# Tuning a minibinder against the universal stress protein UspA

The target is UspA, a universal stress protein from Pseudonocardiaceae. The sequence used may represent one domain of it.

Target sequence: MDETIVVGVDGSPVSRTALHWAVEEAKLRGCAVEAVLAWHVDYAMVIGPMSATIAAGMDRDKLREDHRRLLEDMAAEAGPEVRAVLAEGDARDVLAKASEHATLLVVGSRGAGPVREVLLGSVSSYCVHHASCPVVVVRDPKPEHVEPKPVITPGPLL

The starting design, a 65-residue minibinder: QDLDDYIRIEVFFPTKKNKKTGEYDYETVTFYLKGKTGEARLSPNYKTDNEAIKKELKKFARRFR

Structure prediction before any mutation:
């Protein structure tokens, strides 16, 4: 049976950690790995005299190529078995849809943002509420809090 | 055991879907990995009666060795 672990990546250190974890998990399970990088142009200013497409530039082809290069670099870093998937669209929608055909969806707790918070980022938060498969959220090592909180939900049988 | 060297991984298992919002409820299990691929430790108090979750958790069990 040909199962796939899907990993959402965005170039952040935590997403690299998530991808490396997923590769090792896939080896243990005998699964394929897809690294998915979502990208999009901010449609707030699609047409007009304003020159600023805020997200780093005005050239869609250049934006796509920059993301493709980043994705290919991340995939090569993680291993030759990783299938790189560049998808245009909102990361939340892209990953939630990908979960429908994944045995496991893996994301970092936060994206490329400046924050070291313990809270989930918008992408990971969306995925845990909308993905139809289990979602693995990988956090940065050395969180600031002192100890893990007790599990409030029912405990594992393992 | 010093957990400062561990990577924290939370697994969210979807359960019931809220038909009004389209959002899933979930159950969460926390794993601690030493390094990126090392020894896994499960949160000591996690239990579940959900058979689908038990099945999914068995897939992670190889890492606990």
């Amino acid at each position: 049976m040909d199962e796939t672990i899907v990993v959402g990546v965005d170039g952040s250190p935590v997403s690299r950690t998530a991808l490396h974890w997923a590769v090792e998990e896939a080896k243990l399970r005998g699964c394929a790995v897809e690294a998915v990088l979502a990208w999009h142009v901010d449609y707030a200013m699609v047409i007009g005299p304003m020159s600023a497409t805020i997200a780093a530039g005005m050239d869609r082809d250049k934006l796509r190529e920059d993301h493709r290069r980043l994705l290919e670099d991340m995939a090569a870093e993680a291993g030759p078995e990783v299938r790189a998937v560049l998808a245009e669209g909102d990361a939340r929608d892209v990953l939630a849809k990908a979960s429908e055909h994944a045995t496991l969806l893996v994301v970092g707790s936060r994206g490329a943002g400046p924050v070291r918070e313990v809270l989930l980022g918008s992408v990971s938060s969306y995925c845990v509420h909308h993905a139809s498969c289990p979602v693995v959220v990988v956090r940065d090592p050395k969180p600031e809090h002192v100890e893990p909180k007790p599990v409030i939900t029912p405990g594992p049988l393992l | 055991q010093d957990l400062d060297d561990y990577i924290r991984i939370e697994v969210f298992f979807p359960t019931k879907k809220n038909k009004k919002t389209g959002e899933y409820d979930y159950e969460t299990v926390t794993f601690y990995l030493k390094g990126k691929t090392g020894e896994a430790r499960l949160s000591p108090n996690y239990k579940t009666d959900n058979e689908a979750i038990k099945k999914e958790l068995k897939k992670f069990a190889r890492r606990f060795r």

The site centres on an exposed target strand, V135 to R139, which pairs with the binder's first strand. On one side lies a target helix bearing W21, E24, E25 and L28, met by the binder's helix. On the other are target V128, H129 and H130, met by the binder's second strand.

All structures and outcomes here are a model's predictions, not measurements. Each variant is built on and compared with the template, the best design so far. Mutations always refer to the binder.

## 1. I9V + T28G + K58P

I9, in the first strand, rests against target W21 and V138. T28 in the second strand and K58 in the helix make no lasting contact. With these mutations, the binder is predicted to bind less readily.

The binder shifts, and the shorter V9 keeps W21 but loses V138. That may matter, though glycine in a strand and proline in a helix could also unsettle the fold.

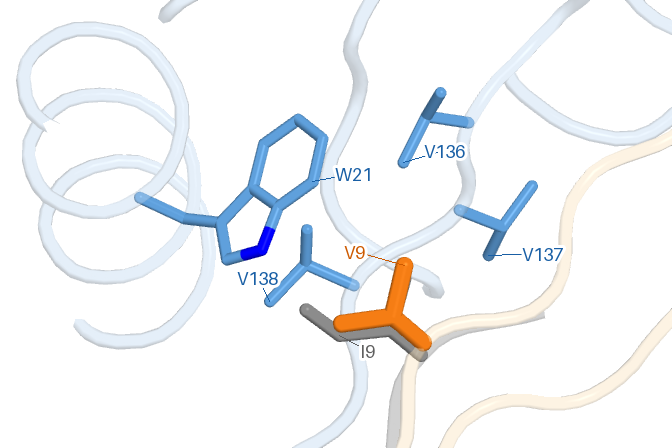
I9V beside target W21 and V136 to V138, with the old side chain gray, the new one orange and target residues blue. Throughout, dashed lines are the polar contacts of just the one model drawn; only those that persist from model to model count as bonds in the text.

## 2. N45K + K58E

Neither loop residue N45 nor helix residue K58 has a steady contact with the target. Per the model, binding moves neither up nor down.

The replacements also stay clear of the target, which probably explains why even a charge reversal is tolerated. The starting design remains the template.

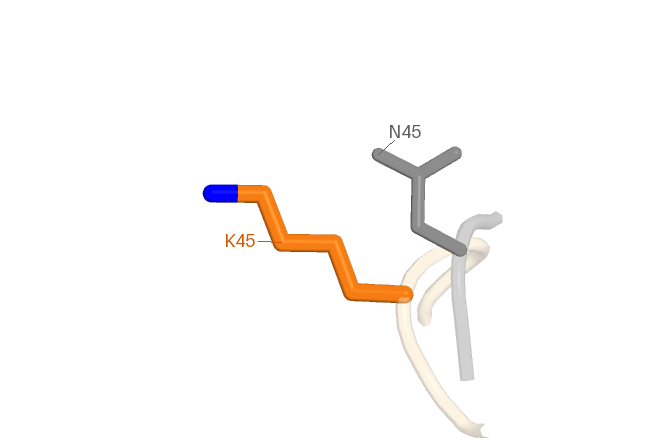
N45K, with no target residue near enough to draw.

## 3. Y24W + F60R

Y24, in the second strand, bonds backbone to backbone with target H129 and lies along H129 to S132. F60, in the helix, sits against target W21, L104 and V136. With both replaced, the binder's predicted hold stays about the same.

W24 keeps the backbone bond and histidine packing, and hydrogen bonds to the backbone of target A131. R60 trades nonpolar packing for a salt bridge with target E25, close to the like charge of target R29. The binder shifts, and gains may offset losses.

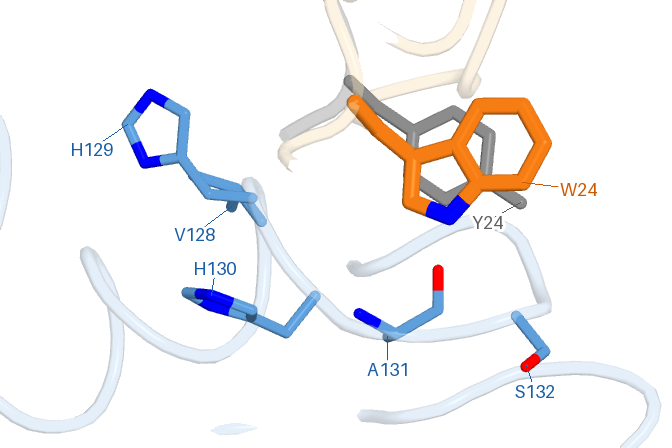
Y24W beside target V128 to S132.

## 4. Y26V + Y46S + R63S

Y26, in the second strand, touches target V128 and H129, while loop residue Y46 has no steady partner. R63, in the helix, contacts target W21 and L28 and pairs with E25. The modelled variant holds on about as tightly as the template.

V26 keeps only V128, and S63 merely grazes the target. The binder settles differently, with its Y24 and S43 making new hydrogen bonds to the target backbone, which may compensate.

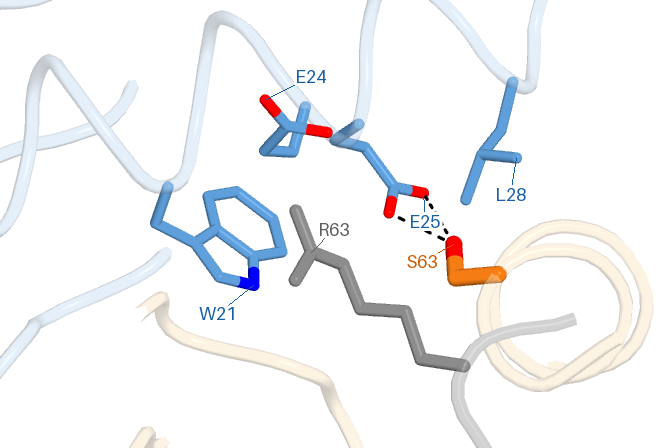
R63S beside target W21, E24, E25 and L28.

## 5. K47L + L57Y

K47 in a loop and L57 in the helix both lack steady target contacts. Introduce these mutations and the model shows no real shift in binding.

Neither new side chain finds a partner. A salt bridge between binder E10 and target R139 disappears, suggesting that it is dispensable here.

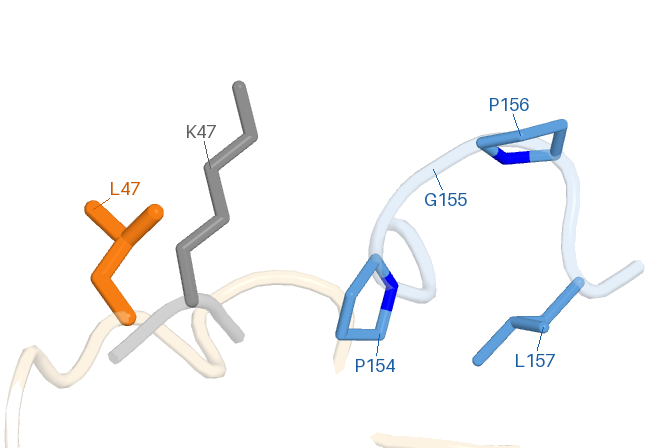
K47L near target P154 to L157.

## 6. L33E + K36P

L33, in the second strand, only brushes target W21, and loop residue K36 has no lasting contact. Carrying this pair, the binder is predicted to bind more readily, and the variant becomes the template.

E33 hydrogen bonds to target W21, whose ring NH can donate to a carboxylate but not to leucine. P36 lightly touches target E24 and may stiffen the loop. The binder also shifts and loses its E10 salt bridge. The new bond is a plausible cause, but the two mutations are not tested separately.

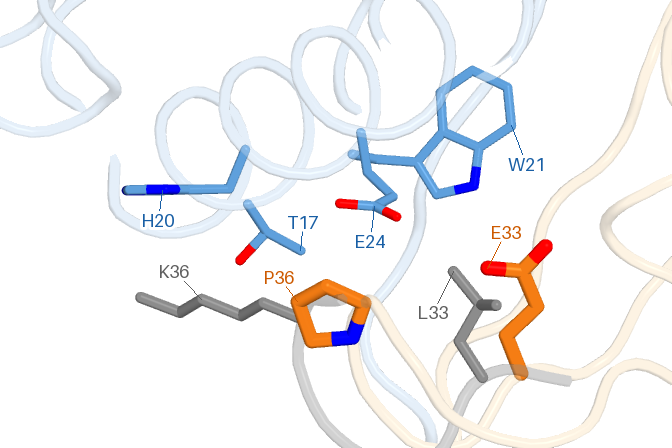
L33E + K36P beside target T17, H20, W21 and E24.

## 7. E33A + P36K + L42Y

E33 bonds to target W21, P36 grazes target E24, and L42 in the third strand touches L158 in the target's tail. Per the model, binding moves downward, so the template stays.

Alanine cannot make the hydrogen bond, K36 only brushes target H20, and Y42 meets target I152 instead. As the binder moves, its I9 loses target V138 and its R62 loses target L28. This fits a useful role for E33 without isolating it.

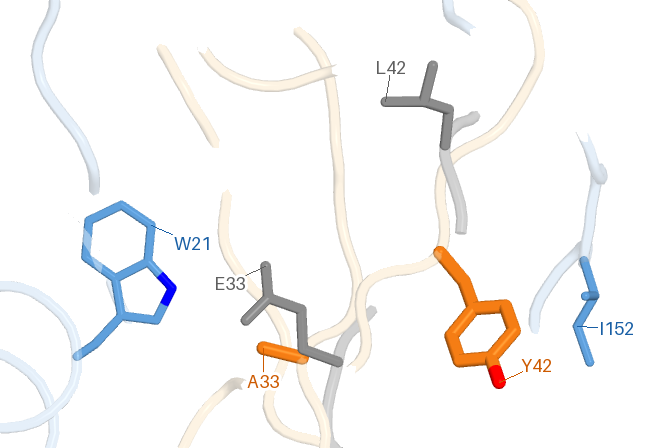
L42Y + E33A near target W21 and I152, with the old binder laid onto the new pose.

## 8. F12Y + E39Y + R62K

F12, in the first strand, covers target V128 and V137 and bonds to the backbone of V135. E39, in the third strand, grazes target I152, and helix residue R62 leans on target L28. With these mutations in place, the binder's hold is expected to stay much the same.

Y12 preserves the ring and its contacts, while Y39 finds no partner. K62 still lies against L28 and hydrogen bonds to its backbone. Similar chemistry seems to do the same job at 12 and 62.

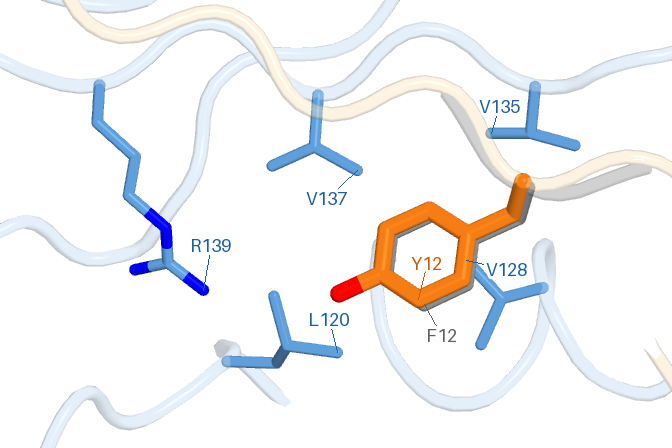
F12Y beside target L120, V128, V135, V137 and R139.

## 9. P36I + E39Y

Loop residue P36 and strand residue E39 make only glancing contact, with target E24 and I152 respectively. After the change, the binder is predicted to hold on about as tightly as the template.

I36 settles against target H20, and Y39 again has no steady contact. Proline appears unnecessary at 36, which indirectly points to E33 as the useful part of variant 6.

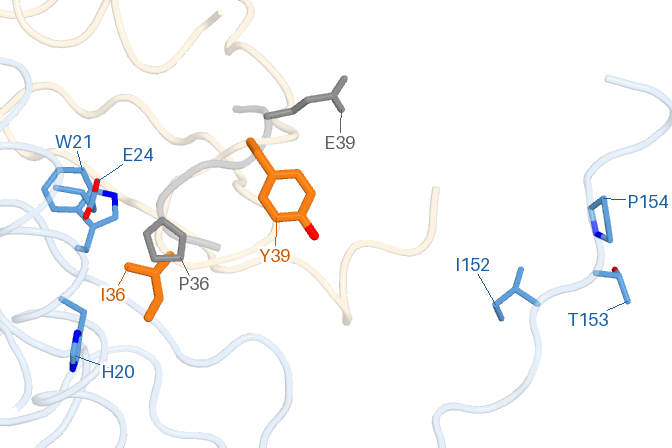
P36I + E39Y near target H20, W21, E24 and I152 to P154.

## 10. Y6I + P36V + R62M

Y6, in the loop before the first strand, grazes target P141. P36 brushes target E24, and R62 rests on target L28. Introduce all three mutations and predicted binding is essentially unchanged.

The binder shifts, but I6 still grazes P141 and M62 still covers L28, while V36 has no steady contact. Methionine's long, flexible chain may stand in for the nonpolar stem of arginine.

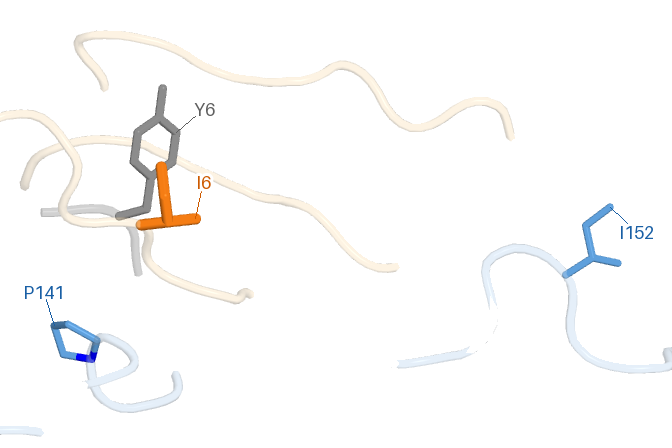
Y6I near target P141 and I152.

## 11. T37N + S43A + N45K

All three positions lie in loops. T37 lightly touches target E24, while S43 and N45 make no steady contact. So modified, the binder is predicted to bind more readily, and this variant is the new template.

The mutated residues gain no contacts themselves. Elsewhere, binder D4 forms a backbone bond with target K142, and binder R41 and R63 form salt bridges with target E24. The loops may be positioning other residues better. No single mutation can be credited, and N45K was also part of the neutral variant 2.

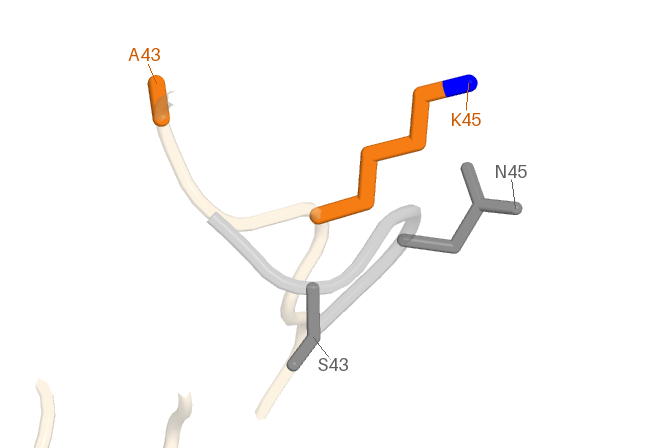
S43A + N45K, with the old binder laid onto the new pose and no target residue near enough to draw.

## 12. Y6F + F12M + R63N

Y6 skims target R139 to P141, and F12 covers target V128 and V137. R63 lies against target W21 and L28 and pairs with E24 and E25. Per the model, binding falls sharply.

The variant cannot be placed on the target with confidence, so its contacts are unknown. Losing both a ring on the paired strand and a positive charge facing the target's glutamates may be too much at once.

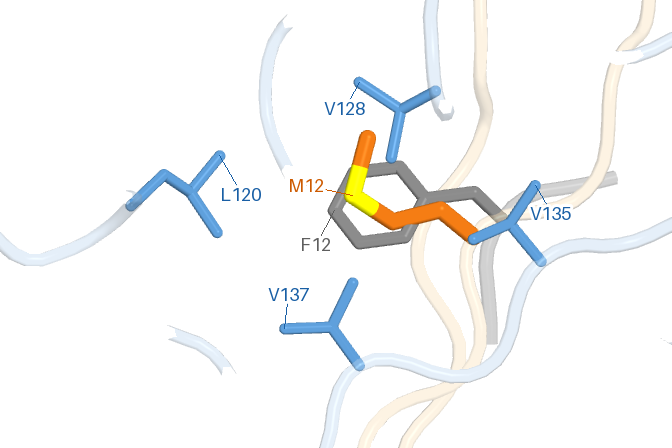
F12M beside target L120, V128, V135 and V137, with the variant laid onto the earlier design's pose.

## 13. Y6V + E10L + Y24M

Y6 skims target R139 to P141, and E10, in the first strand, bonds to the backbone of target V137. Y24 spreads over target H129 to S132. With these mutations present, the binder's hold is predicted to loosen.

Backbone bonds survive, and L10 adds a contact with target V118. However, V6 grazes only P141 and M24 touches only H129. A broad ring may cover that patch better than a flexible chain.

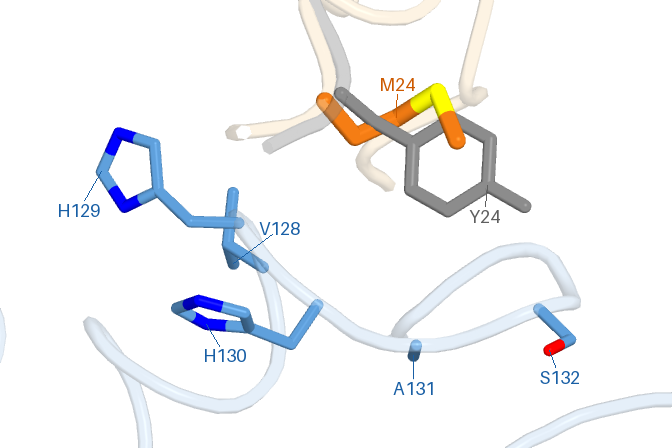
Y24M beside target V128 to S132.

## 14. D4E + I9S + R63F

D4, in the opening loop, bonds to the backbone of target K142. I9 sits against target W21 and V138, and R63 pairs with target E24 and E25. The modelled variant holds on far more loosely than the template.

E4 loses its contact, the small, polar S9 no longer reaches W21, and F63 touches W21 but cannot form salt bridges. Binder E33 and R41 also lose their partners. Binder R62 picks up target E25, apparently too little to offset these losses.

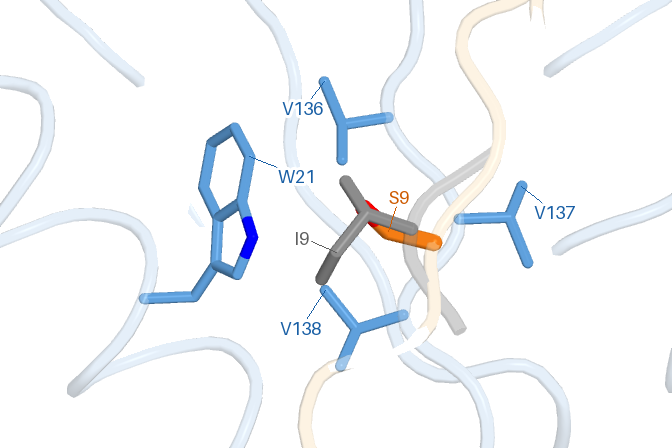
I9S beside target W21 and V136 to V138.

## 15. I9V + R62V

I9 spans target W21 and V138, while R62 lies on target L28 and hydrogen bonds to its backbone. Introduce valine at both and the prediction is a decline in binding.

V9 loses V138, as in variant 1, and V62 hardly reaches L28. Side-chain length probably matters, although valine is also a poor fit for a helix.

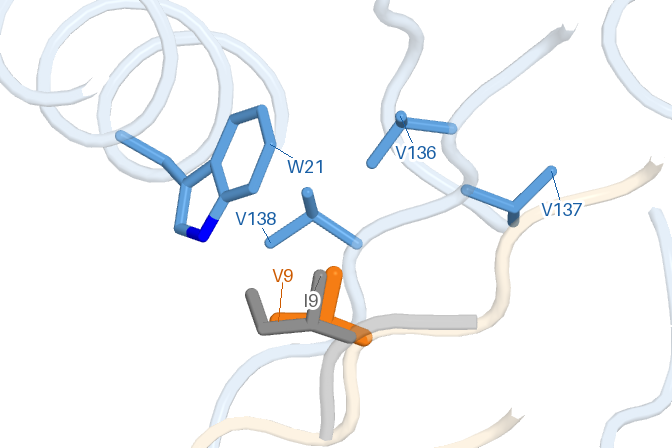
I9V beside target W21 and V136 to V138.

## 16. Y6K + F60M + R63E

Y6 skims the target around P141. F60 nestles against target W21, E25, L104 and V136, and R63 pairs with target E24 and E25. With these mutations, the binder is predicted to bind much less readily.

The binder shifts, and neither M60 nor E63 keeps a steady contact, while K6 only grazes P141. Repulsion between E63 and the target's glutamates plausibly pushes the helix away. The earlier tolerance of R60 and S63, on the starting design, cautions against calling either original residue indispensable.

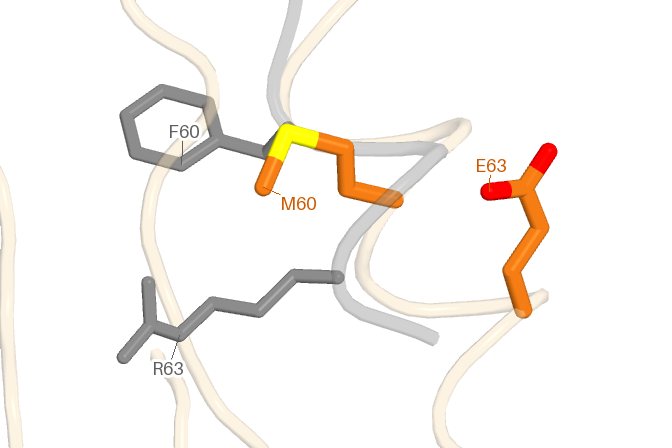
F60M + R63E, with the old binder laid onto the new pose and no target residue near enough to draw.

## 17. Y6F + E10L + R62Y

Y6 skims target R139 to P141, E10 bonds to the backbone of target V137, and R62 holds target L28. Per the model, binding moves downward.

L10 keeps its backbone bond, and F6 grazes only P141. Y62 covers L28 without hydrogen bonding to it, and binder D4 loses target K142. Those losses may contribute, though M62 lacked the L28 bond on an earlier template without apparent cost.

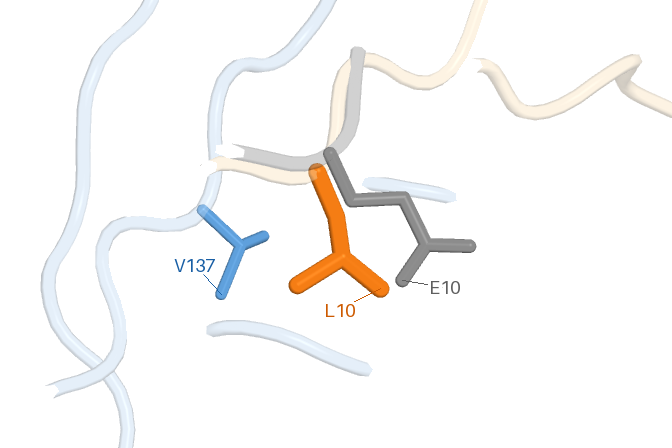
E10L beside target V137.

## 18. Y6R + V11T

Y6 lies lightly along target R139 to P141, and V11, in the first strand, rests on target V136. Provided both mutations are present, the binder's hold is expected to loosen greatly.

T11 still touches V136 but brings a hydroxyl to a nonpolar contact, and R6 puts a positive charge near target R139. Either could be costly. Binder D4 and R41 also lose their links to target K142 and E24.

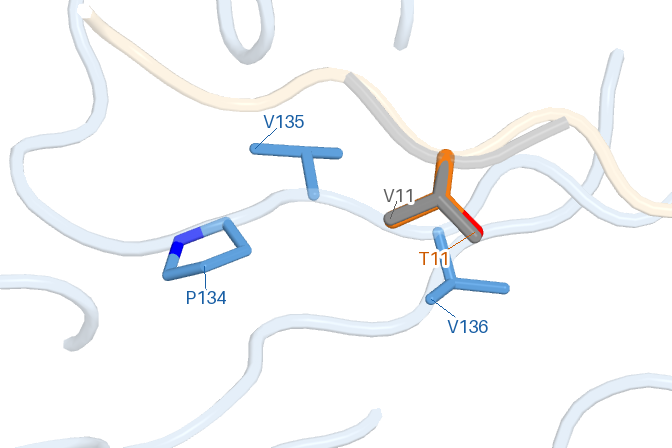
V11T beside target P134 to V136.

## 19. Y24F + R41L + E56K

Y24 covers target H129 to S132. R41, in the third strand, pairs with target E24, and helix residue E56 touches target P134. After these mutations, the binder is predicted to hold on more loosely than the template.

F24 loses S132, L41 leaves the target, and K56 still touches P134. The missing salt bridge is a likely contributor, though the lost hydroxyl and reversed charge could also count.

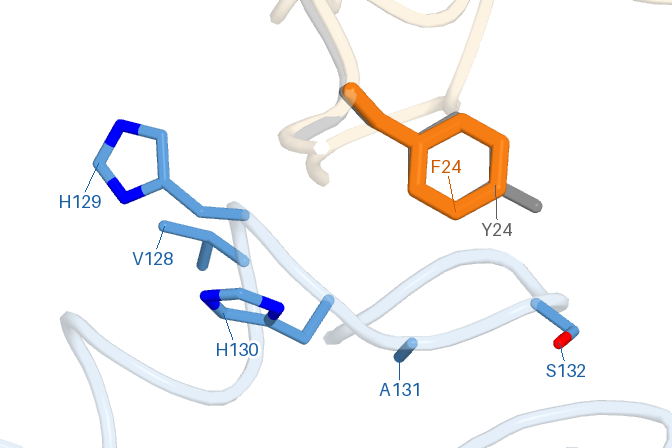
Y24F beside target V128 to S132.

## The resulting design

The best design is variant 11, which carries L33E + K36P + T37N + S43A + N45K. Its interface is modelled with confidence, and it is predicted to bind far better than the starting design.

Final sequence: QDLDDYIRIEVFFPTKKNKKTGEYDYETVTFYEKGPNGEARLAPKYKTDNEAIKKELKKFARRFR

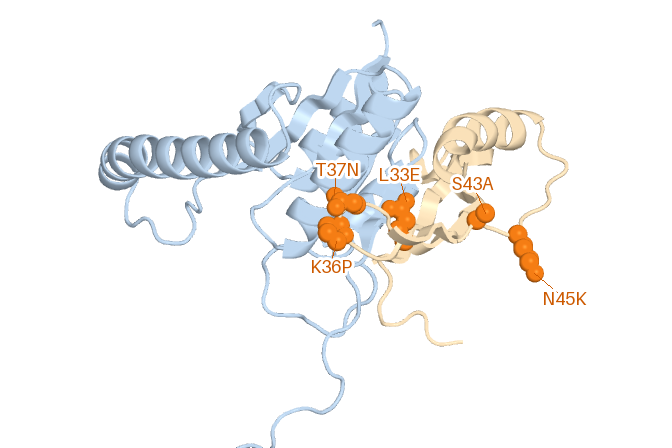
The whole final complex, with the target pale blue, the binder pale orange and side chains that differ from the start as orange spheres.

## What this target wants from a binder

The predictions favor a binder strand that pairs with target V135 to R139 and presents nonpolar side chains: isoleucine at 9 to span W21 and V138, valine at 11 against V136, and phenylalanine or tyrosine at 12 over V128 and V137. Beside target H129 and H130, they favor a large aromatic residue at binder position 24, tyrosine or tryptophan.

Along the target helix, the favored design offers E33 as a hydrogen bond acceptor for W21, F60 against the nonpolar patch, R41 and R63 facing the glutamates, and a long, flexible side chain at 62 over L28. Position 36 is permissive, and loops with little direct contact may still help arrange the interface.

The predictions argue against shorter or polar side chains at binder positions 9 and 11, losing the rings at 12 and 24, and placing negative charge opposite target E24 and E25. Every variant that replaces Y6 in the final template also fares worse, although I6 is tolerated earlier. Because all these mutations are tested in combination, each preference remains an inference.